The starting design was a 68-residue minibinder whose two helices lay against an HhH-GPD domain-containing protein from Chloroflexota. All structures and contacts described here were computed, and every gain, loss or absence of change was likewise an estimate rather than a measurement.

Target sequence: MRRYRPGLQRFVIDGLTGIYGEQRWESRLDPTSELILTILTQNTADVNAEKAFEALRTAYPSDRPAEVHKPGIGWGGEGLSTAPPPDWSMVEHAPLPELIDVIRPGGLAPQKAPRIQATLRHIRETRGDYDLAFLGDMPALEARDWLTAIDGIGKKTASIVLAFCFGAPVMAVDRHVERVSKRIGLIPPKATADQAHDLFLGLLEPDEMYAAHVLLIHHGRVICQAQRPKCELCPIADRCRFVNPKAP

Starting design: MDEDIEEFRRFAERMERLMEYFMRLIRSGKGNRKENEEMLKFLMEVFPEGFEDFAEYMREEMRRERRR

Structure prediction before any mutation:
Amino acid sequence: MRRYRPGLQRFVIDGLTGIYGEQRWESRLDPTSELILTILTQNTADVNAEKAFEALRTAYPSDRPAEVHKPGIGWGGEGLSTAPPPDWSMVEHAPLPELIDVIRPGGLAPQKAPRIQATLRHIRETRGDYDLAFLGDMPALEARDWLTAIDGIGKKTASIVLAFCFGAPVMAVDRHVERVSKRIGLIPPKATADQAHDLFLGLLEPDEMYAAHVLLIHHGRVICQAQRPKCELCPIADRCRFVNPKAP
Amino acid sequence: MDEDIEEFRRFAERMERLMEYFMRLIRSGKGNRKENEEMLKFLMEVFPEGFEDFAEYMREEMRRERRR
Repeated sequence: MRRYRPGLQRFVIDGLTGIYGEQRWESRLDPTSELILTILTQNTADVNAEKAFEALRTAYPSDRPAEVHKPGIGWGGEGLSTAPPPDWSMVEHAPLPELIDVIRPGGLAPQKAPRIQATLRHIRETRGDYDLAFLGDMPALEARDWLTAIDGIGKKTASIVLAFCFGAPVMAVDRHVERVSKRIGLIPPKATADQAHDLFLGLLEPDEMYAAHVLLIHHGRVICQAQRPKCELCPIADRCRFVNPKAP
Repeated sequence: MDEDIEEFRRFAERMERLMEYFMRLIRSGKGNRKENEEMLKFLMEVFPEGFEDFAEYMREEMRRERRR
């Protein structure tokens, strides 16, 4: 009831845009590469996951055209080359010990390699190839449901693929988005991360979701940090309920 | 003033569609029923003033579905 705060999401987006810049959707990776990279990031620093992904490109080369990707502050991609994606059939059917050795730089390779192969198998068995471009032609929630039907793929991973590969109107909620959103009061302090993925679908306009996602992550990394947030530098402090519990 | 009213109207519409989405999952048996019911209850608790009639309708629909 008192949880509706008029114009709050616009205030947040505008304020953070003022210091981090305009956030426009641009395709980052093909959706299959994004999905596999996201598996590689689990319980590992982004730089190590990027090294492992590049090792896949080297070990299982394809003859497809090189891809362009954007490096980003704190979001990843700086360690990614412009080489084509791996040959996913070679990755899926590689002897497991070989795949483990290839992705070892990313850490937890014995756990991740079977997950990668199982995910690729699921895609091939349901689609006939490794192409996830069809997800861009569906309503965003149906696409998210399709991805989360894959064992081990949750709302966060699915939302990342959809938002970054297709500009879809969904929000991924990581630890930065959750922390910053709760501090400001965009979402209730009692919401789980899983509930937050769904709450944002109602709380934001469809065309606000990509910018909000990227801006909240940037803000969480550089100003609204877990320890000793730099609230004196925060452009949205005037409506932040961490700074002022009675903020409008 | 008219801009604030229109913003609230769009917010209300998005929230109603989200609640309807979860109700459709519950009715169809898709997904985890318990999780979908908990999410729908959570949405009804955090919605702003002005949705009381819609929230009561959704509670009654949930009771009806449990008796099936």

On the binder's first helix, E7 and F8 met the target's N-terminal loop, R10 and R14 paired with target E205, and M15 and L18 rested on target G202 and L201. Further along, binder Y21 reached target L141 and D145, and binder F22 lay against target D198. From the second helix, M39 and F42 covered the target surface around Q195 and L199. Each round mutated the binder and compared the result with the parent sequence, the best design up to that point.

The first round combined M39I and M44Q and was predicted to weaken binding greatly. M39 had packed against target Q195, D198 and L199, whereas M44 had no stable contact. The variant could not be placed reliably on the target, so its contacts were unknown. A shorter, β-branched isoleucine may have fitted poorly where flexible methionine had lain, but M44Q could also have contributed. Neither mutation was kept.

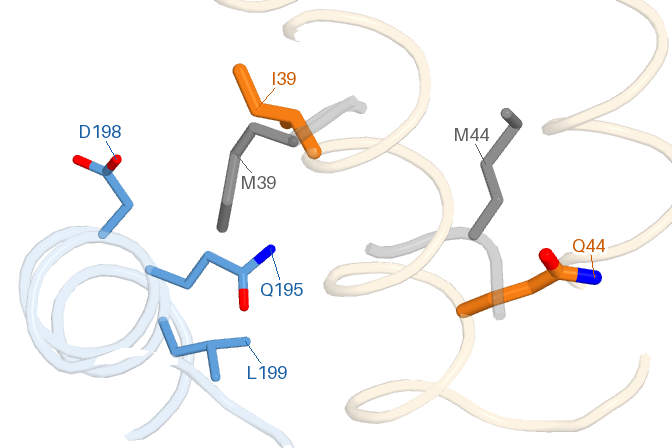
M39I and M44Q laid onto the parent's pose near target Q195, D198 and L199, with old side chains in gray, new ones in orange and target residues in blue. Dashes in these pictures mark polar contacts in a single prediction; the discussion ignores those that don't recur across predictions.

With F22Y, the binder was predicted to bind far more tightly. Phenylalanine had simply packed against target D198; tyrosine kept that contact and added hydrogen bonds to target R144, K155 and D198. Its hydroxyl can both donate and accept hydrogen bonds, which probably suited this cluster of opposite charges. Nearby, binder L18 also came to rest on D198. This variant became the parent sequence.

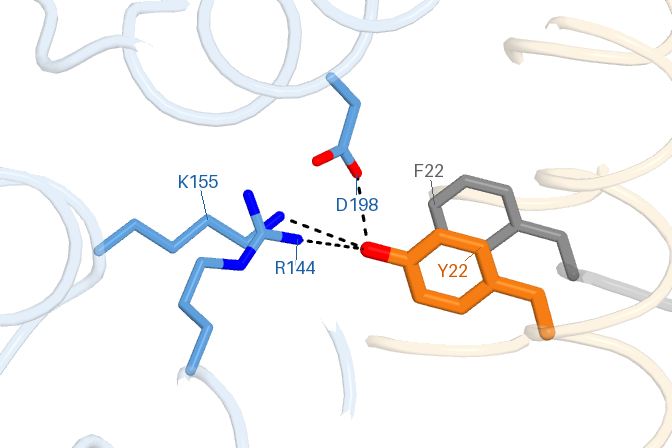
F22Y with target R144, K155 and D198.

L25K and G50Q together were expected to enhance affinity. Leucine had only grazed target D145, while lysine lay along it and formed a salt bridge. Position 50 made no lasting contact as either residue, although replacing glycine may have steadied the second helix. The benefit could not be assigned to one mutation, and both were carried forward.

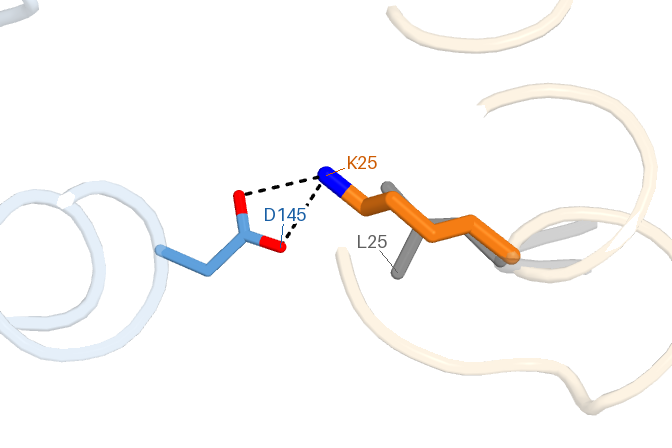
L25K beside target D145.

L18I left predicted binding essentially unchanged. Isoleucine preserved the packing on target L201 but lost that on D198, and a salt bridge appeared elsewhere between binder E60 and target R2. The position apparently tolerated another aliphatic residue of the same size. The parent sequence was retained.

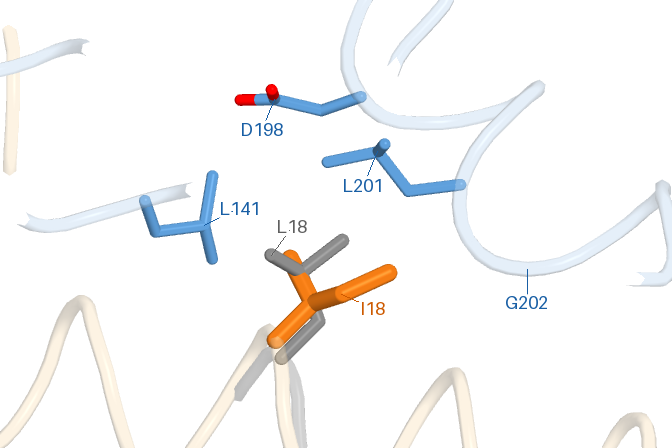
L18I among target L141, D198, L201 and G202.

The next round, Y22F with E61D, was far inferior by the score and was discarded. The ring at position 22 still lay on target D198, but its hydrogen bonds to R144, K155 and D198 disappeared. Position 61 had no stable contact before or after. Because this largely mirrored the effect of F22Y alone, loss of the hydroxyl was the likely cause.

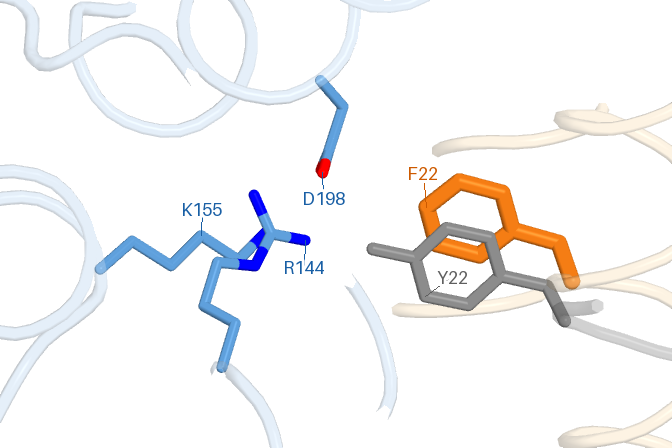
Y22F with target R144, K155 and D198.

R10W was predicted to bind worse than the parent sequence, which therefore stood. The binder's arginine had formed a salt bridge with target E205, despite lying near the target's own positively charged R10. Tryptophan found no steady partner, and binder R14 also lost its hydrogen bond to the backbone of target L204. The pairing with E205 seemed to be worth more than any relief from repulsion.

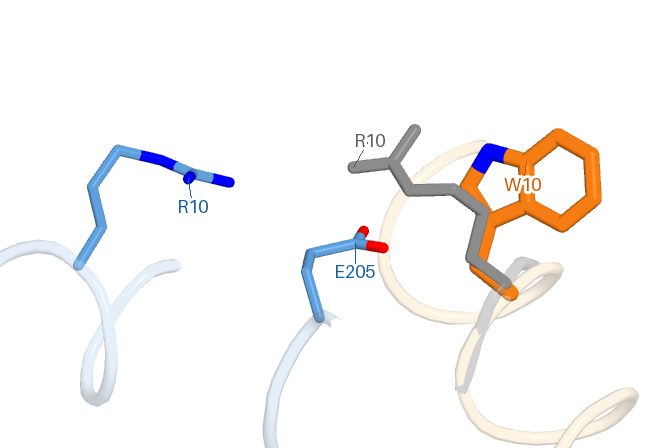
Binder R10W near target R10 and E205.

A large reduction in affinity was expected for R14V with E61Y, and the pair was dropped. R14 had hydrogen-bonded to the backbone of target G202 and L204 and formed a salt bridge with E205, a good use of arginine at the end of a target helix. Valine, short and nonpolar, could only pack on target L201 and G202. Binder Y22 also lost its hydrogen bond to target R144. Position 61 remained free of stable contacts, which pointed to R14V without isolating it.

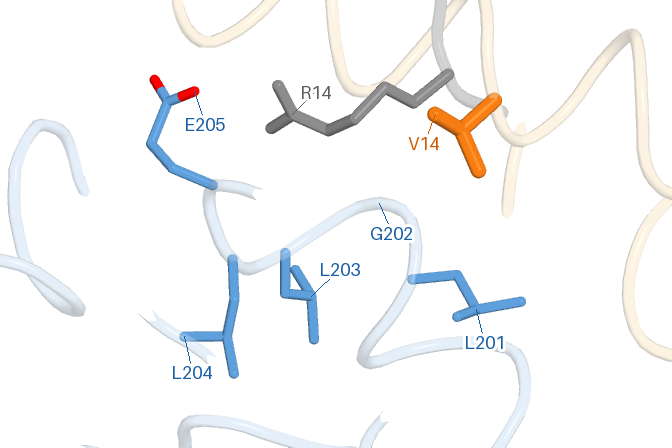
R14V against target L201, G202, L203, L204 and E205.

When L18F and F42D were introduced together, the binder was predicted to bind much more weakly. L18 had rested on target D198 and L201, and F42 on Q195 and L199, but the variant had no dependable binding position. Phenylalanine may have crowded the first site, while aspartate replaced a hydrophobic ring with a charge at the second. Either could have been responsible, and neither was adopted.

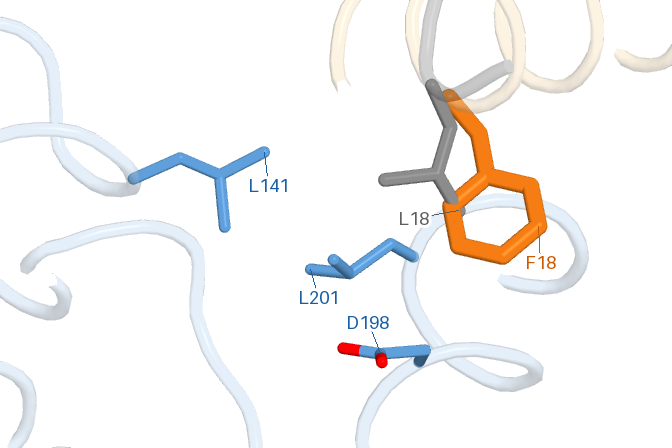
L18F near target L141, D198 and L201.

K25R scored about level with the parent sequence and did not replace it. Arginine reproduced both the packing and the salt bridge that lysine had made with target D145, so the two long, basic side chains appeared interchangeable here.

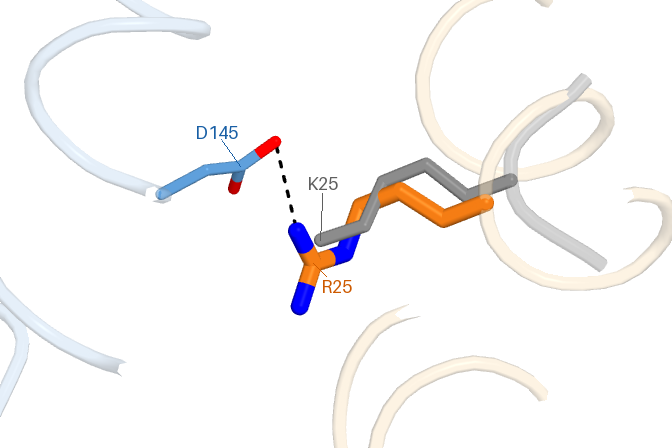
K25R beside target D145.

For E7Q, little change in affinity was expected. Glutamate had hydrogen-bonded to target Y4 and the backbone of G7 and paired with target R10, whereas glutamine only brushed target G7 and E205. Binder F8 also lost its packing on Y4. These contacts evidently added little on balance, perhaps because water competes well for polar groups at the edge of an interface. E7 stayed.

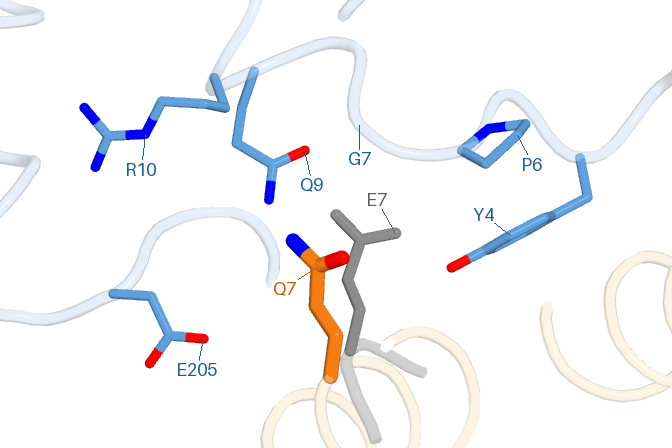
E7Q near target Y4, P6, G7, Q9, R10 and E205.

R10K combined with D53V was predicted neither to strengthen nor to weaken binding appreciably. Lysine maintained the salt bridge to target E205 and no longer sat close to target R10. On the second helix, valine packed on target R3 and Y4, as aspartate had, and also reached R2. The result was consistent with either basic residue serving at position 10, but the parent sequence remained in place.

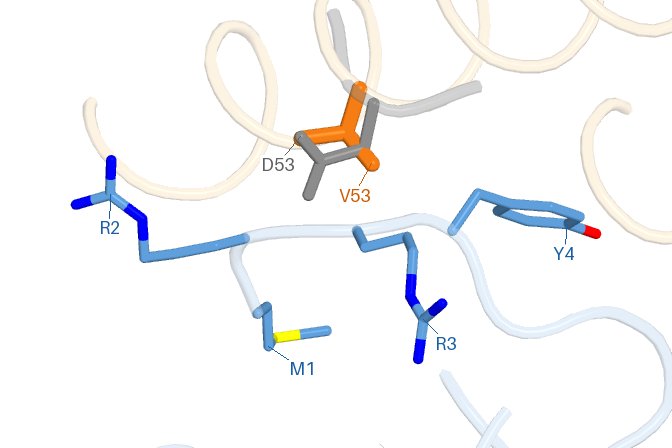
D53V against target M1, R2, R3 and Y4.

Y21R and F42I were together expected to reduce affinity sharply, and were not kept. Tyrosine had packed on target L141 and D145 and hydrogen-bonded to the latter. Arginine kept the L141 contact and formed a salt bridge with D145, but brought its charge close to target R144, to which binder Y22 no longer hydrogen-bonded. I42 still touched target Q195 and L199, though with a smaller side chain. Repulsion and poorer packing were both plausible contributors.

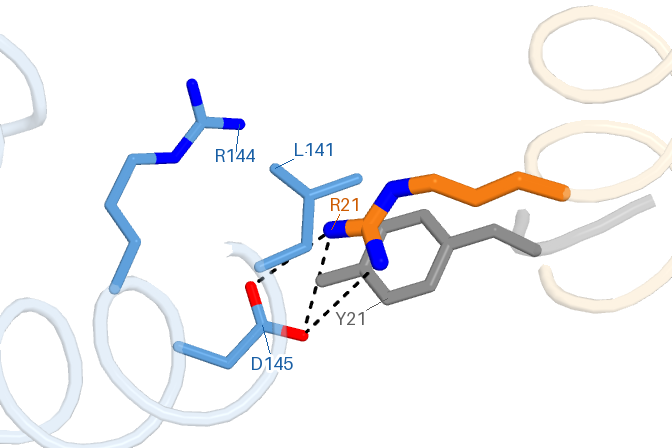
Y21R with target L141, R144 and D145.

Paired instead with R10Q, Y21R gave a variant that was inferior by the score and was also set aside. Glutamine lost the salt bridge to target E205 and scarcely reached it. R21 paired with target D145 and hydrogen-bonded to the backbone of L141, yet binder Y22 again lost its bond to target R144, and binder K25 no longer packed on D145. Arginine at position 21 thus seemed to disturb its neighbors, although it was never tested alone.

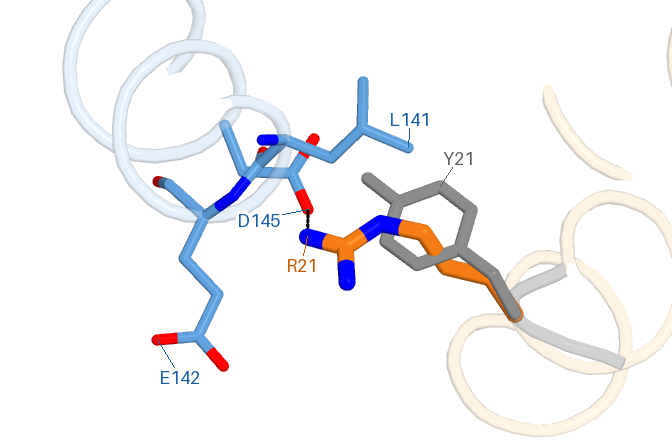
Y21R with target L141, E142 and D145.

On its own, F11L was predicted to weaken binding. Phenylalanine had covered target G202 and L203, which leucine only skimmed. Glycine leaves the target's backbone exposed, and a broad ring probably filled that shallow space better than a smaller, branched side chain. F11 was retained.

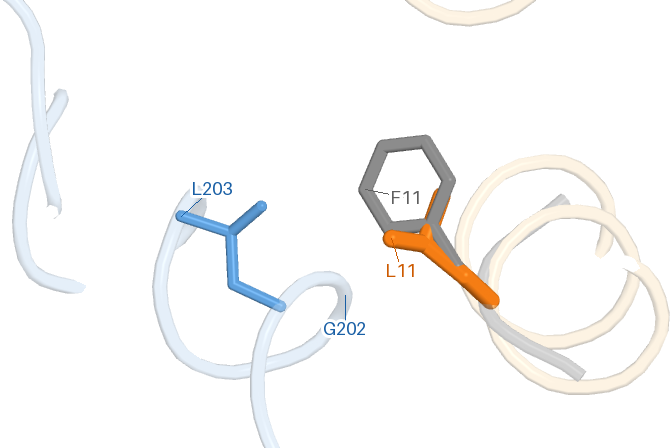
F11L over target G202 and L203.

The double mutation K25A and D53A was predicted to bind about as well as the parent sequence, which was kept. A53 still packed on target R3 and Y4, but A25 lost all steady contact, including the salt bridge to target D145. Unless D53A had offset the loss, that bridge contributed little, leaving open whether G50Q or the removal of leucine had driven the earlier gain.

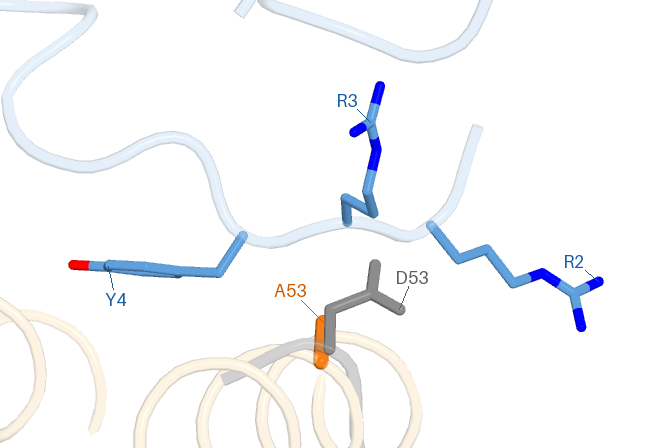
D53A against target R2, R3 and Y4.

F51Q with D53N was superior by the score and became the new parent sequence. Asparagine kept aspartate's packing on target R3 and Y4 and added a hydrogen bond to R3. Position 51 had no stable target contact as either residue. Since valine and alanine had also removed the charge at position 53 without benefit in their pairings, the new hydrogen bond was the more plausible explanation, though F51Q may have helped through the binder's own fold.

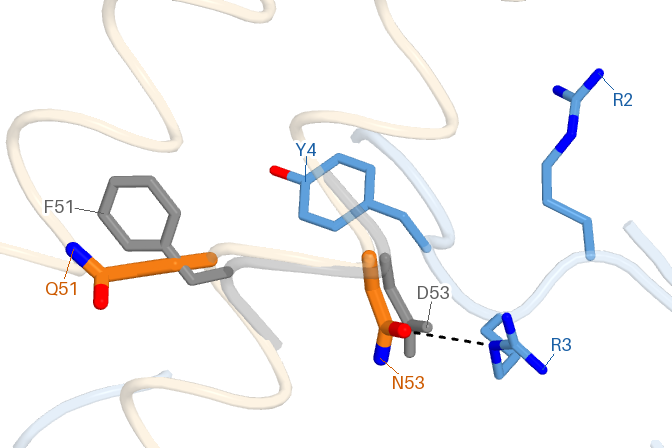
D53N and F51Q, with target R2, R3 and Y4.

E3D with F8M was predicted to bind more weakly and was not adopted. Position 3 had no steady contact in either form, and methionine packed on target Y4 as phenylalanine had, so the contacts did not explain the decline. A poorer fit against the tyrosine ring, or aspartate's lower helix propensity, might have played a part.

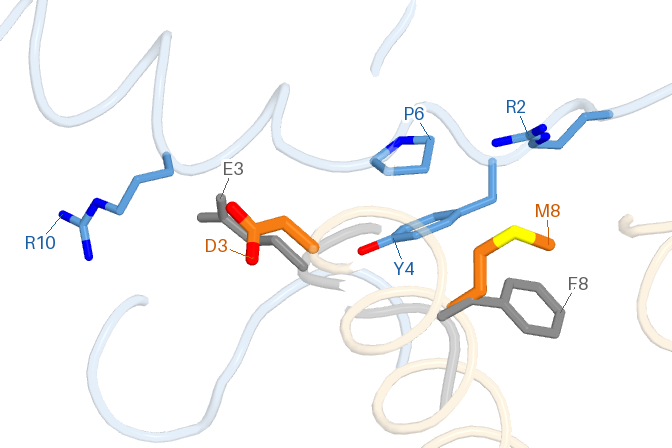
F8M and E3D, with target R2, Y4, P6 and R10.

The best design overall carried F22Y, L25K, G50Q, F51Q and D53N. It was predicted to bind far better than the starting design, and its interface was modelled with confidence.

Final design: MDEDIEEFRRFAERMERLMEYYMRKIRSGKGNRKENEEMLKFLMEVFPEQQENFAEYMREEMRRERRR

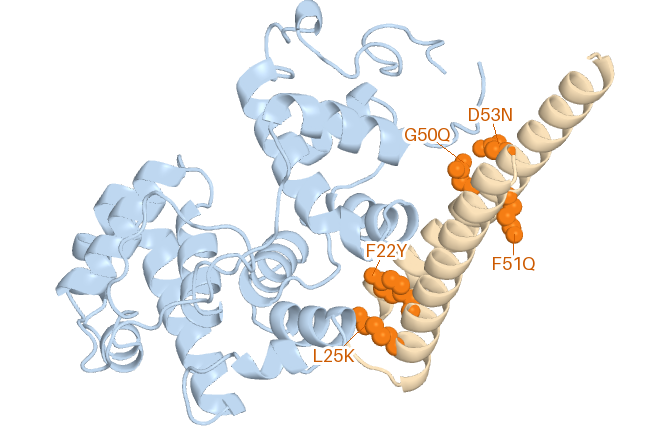
The final complex, with the target in pale blue, the binder in pale orange and side chains that differ from the start as orange spheres.

Above all, the predictions favored a tyrosine at binder position 22, hydrogen-bonded among target R144, K155 and D198. They also favored arginine at 14 for the backbone of target G202 and L204, a basic residue at 10 for target E205, phenylalanine at 11 over target G202 and L203, and leucine or isoleucine at 18 against target L201. Evidence from paired mutations, and therefore less certain, supported binder Y21 at target L141 and D145, binder M39 and F42 around target Q195, and binder F8 and N53 against the target's N-terminal loop. The salt bridges from positions 7 and 25 appeared dispensable. The predictions argued against removing the hydroxyl at 22 or the positive charges at 10 and 14, shrinking the ring at 11 and, more tentatively, placing arginine at 21 or disturbing the hydrophobic side chains at 39 and 42.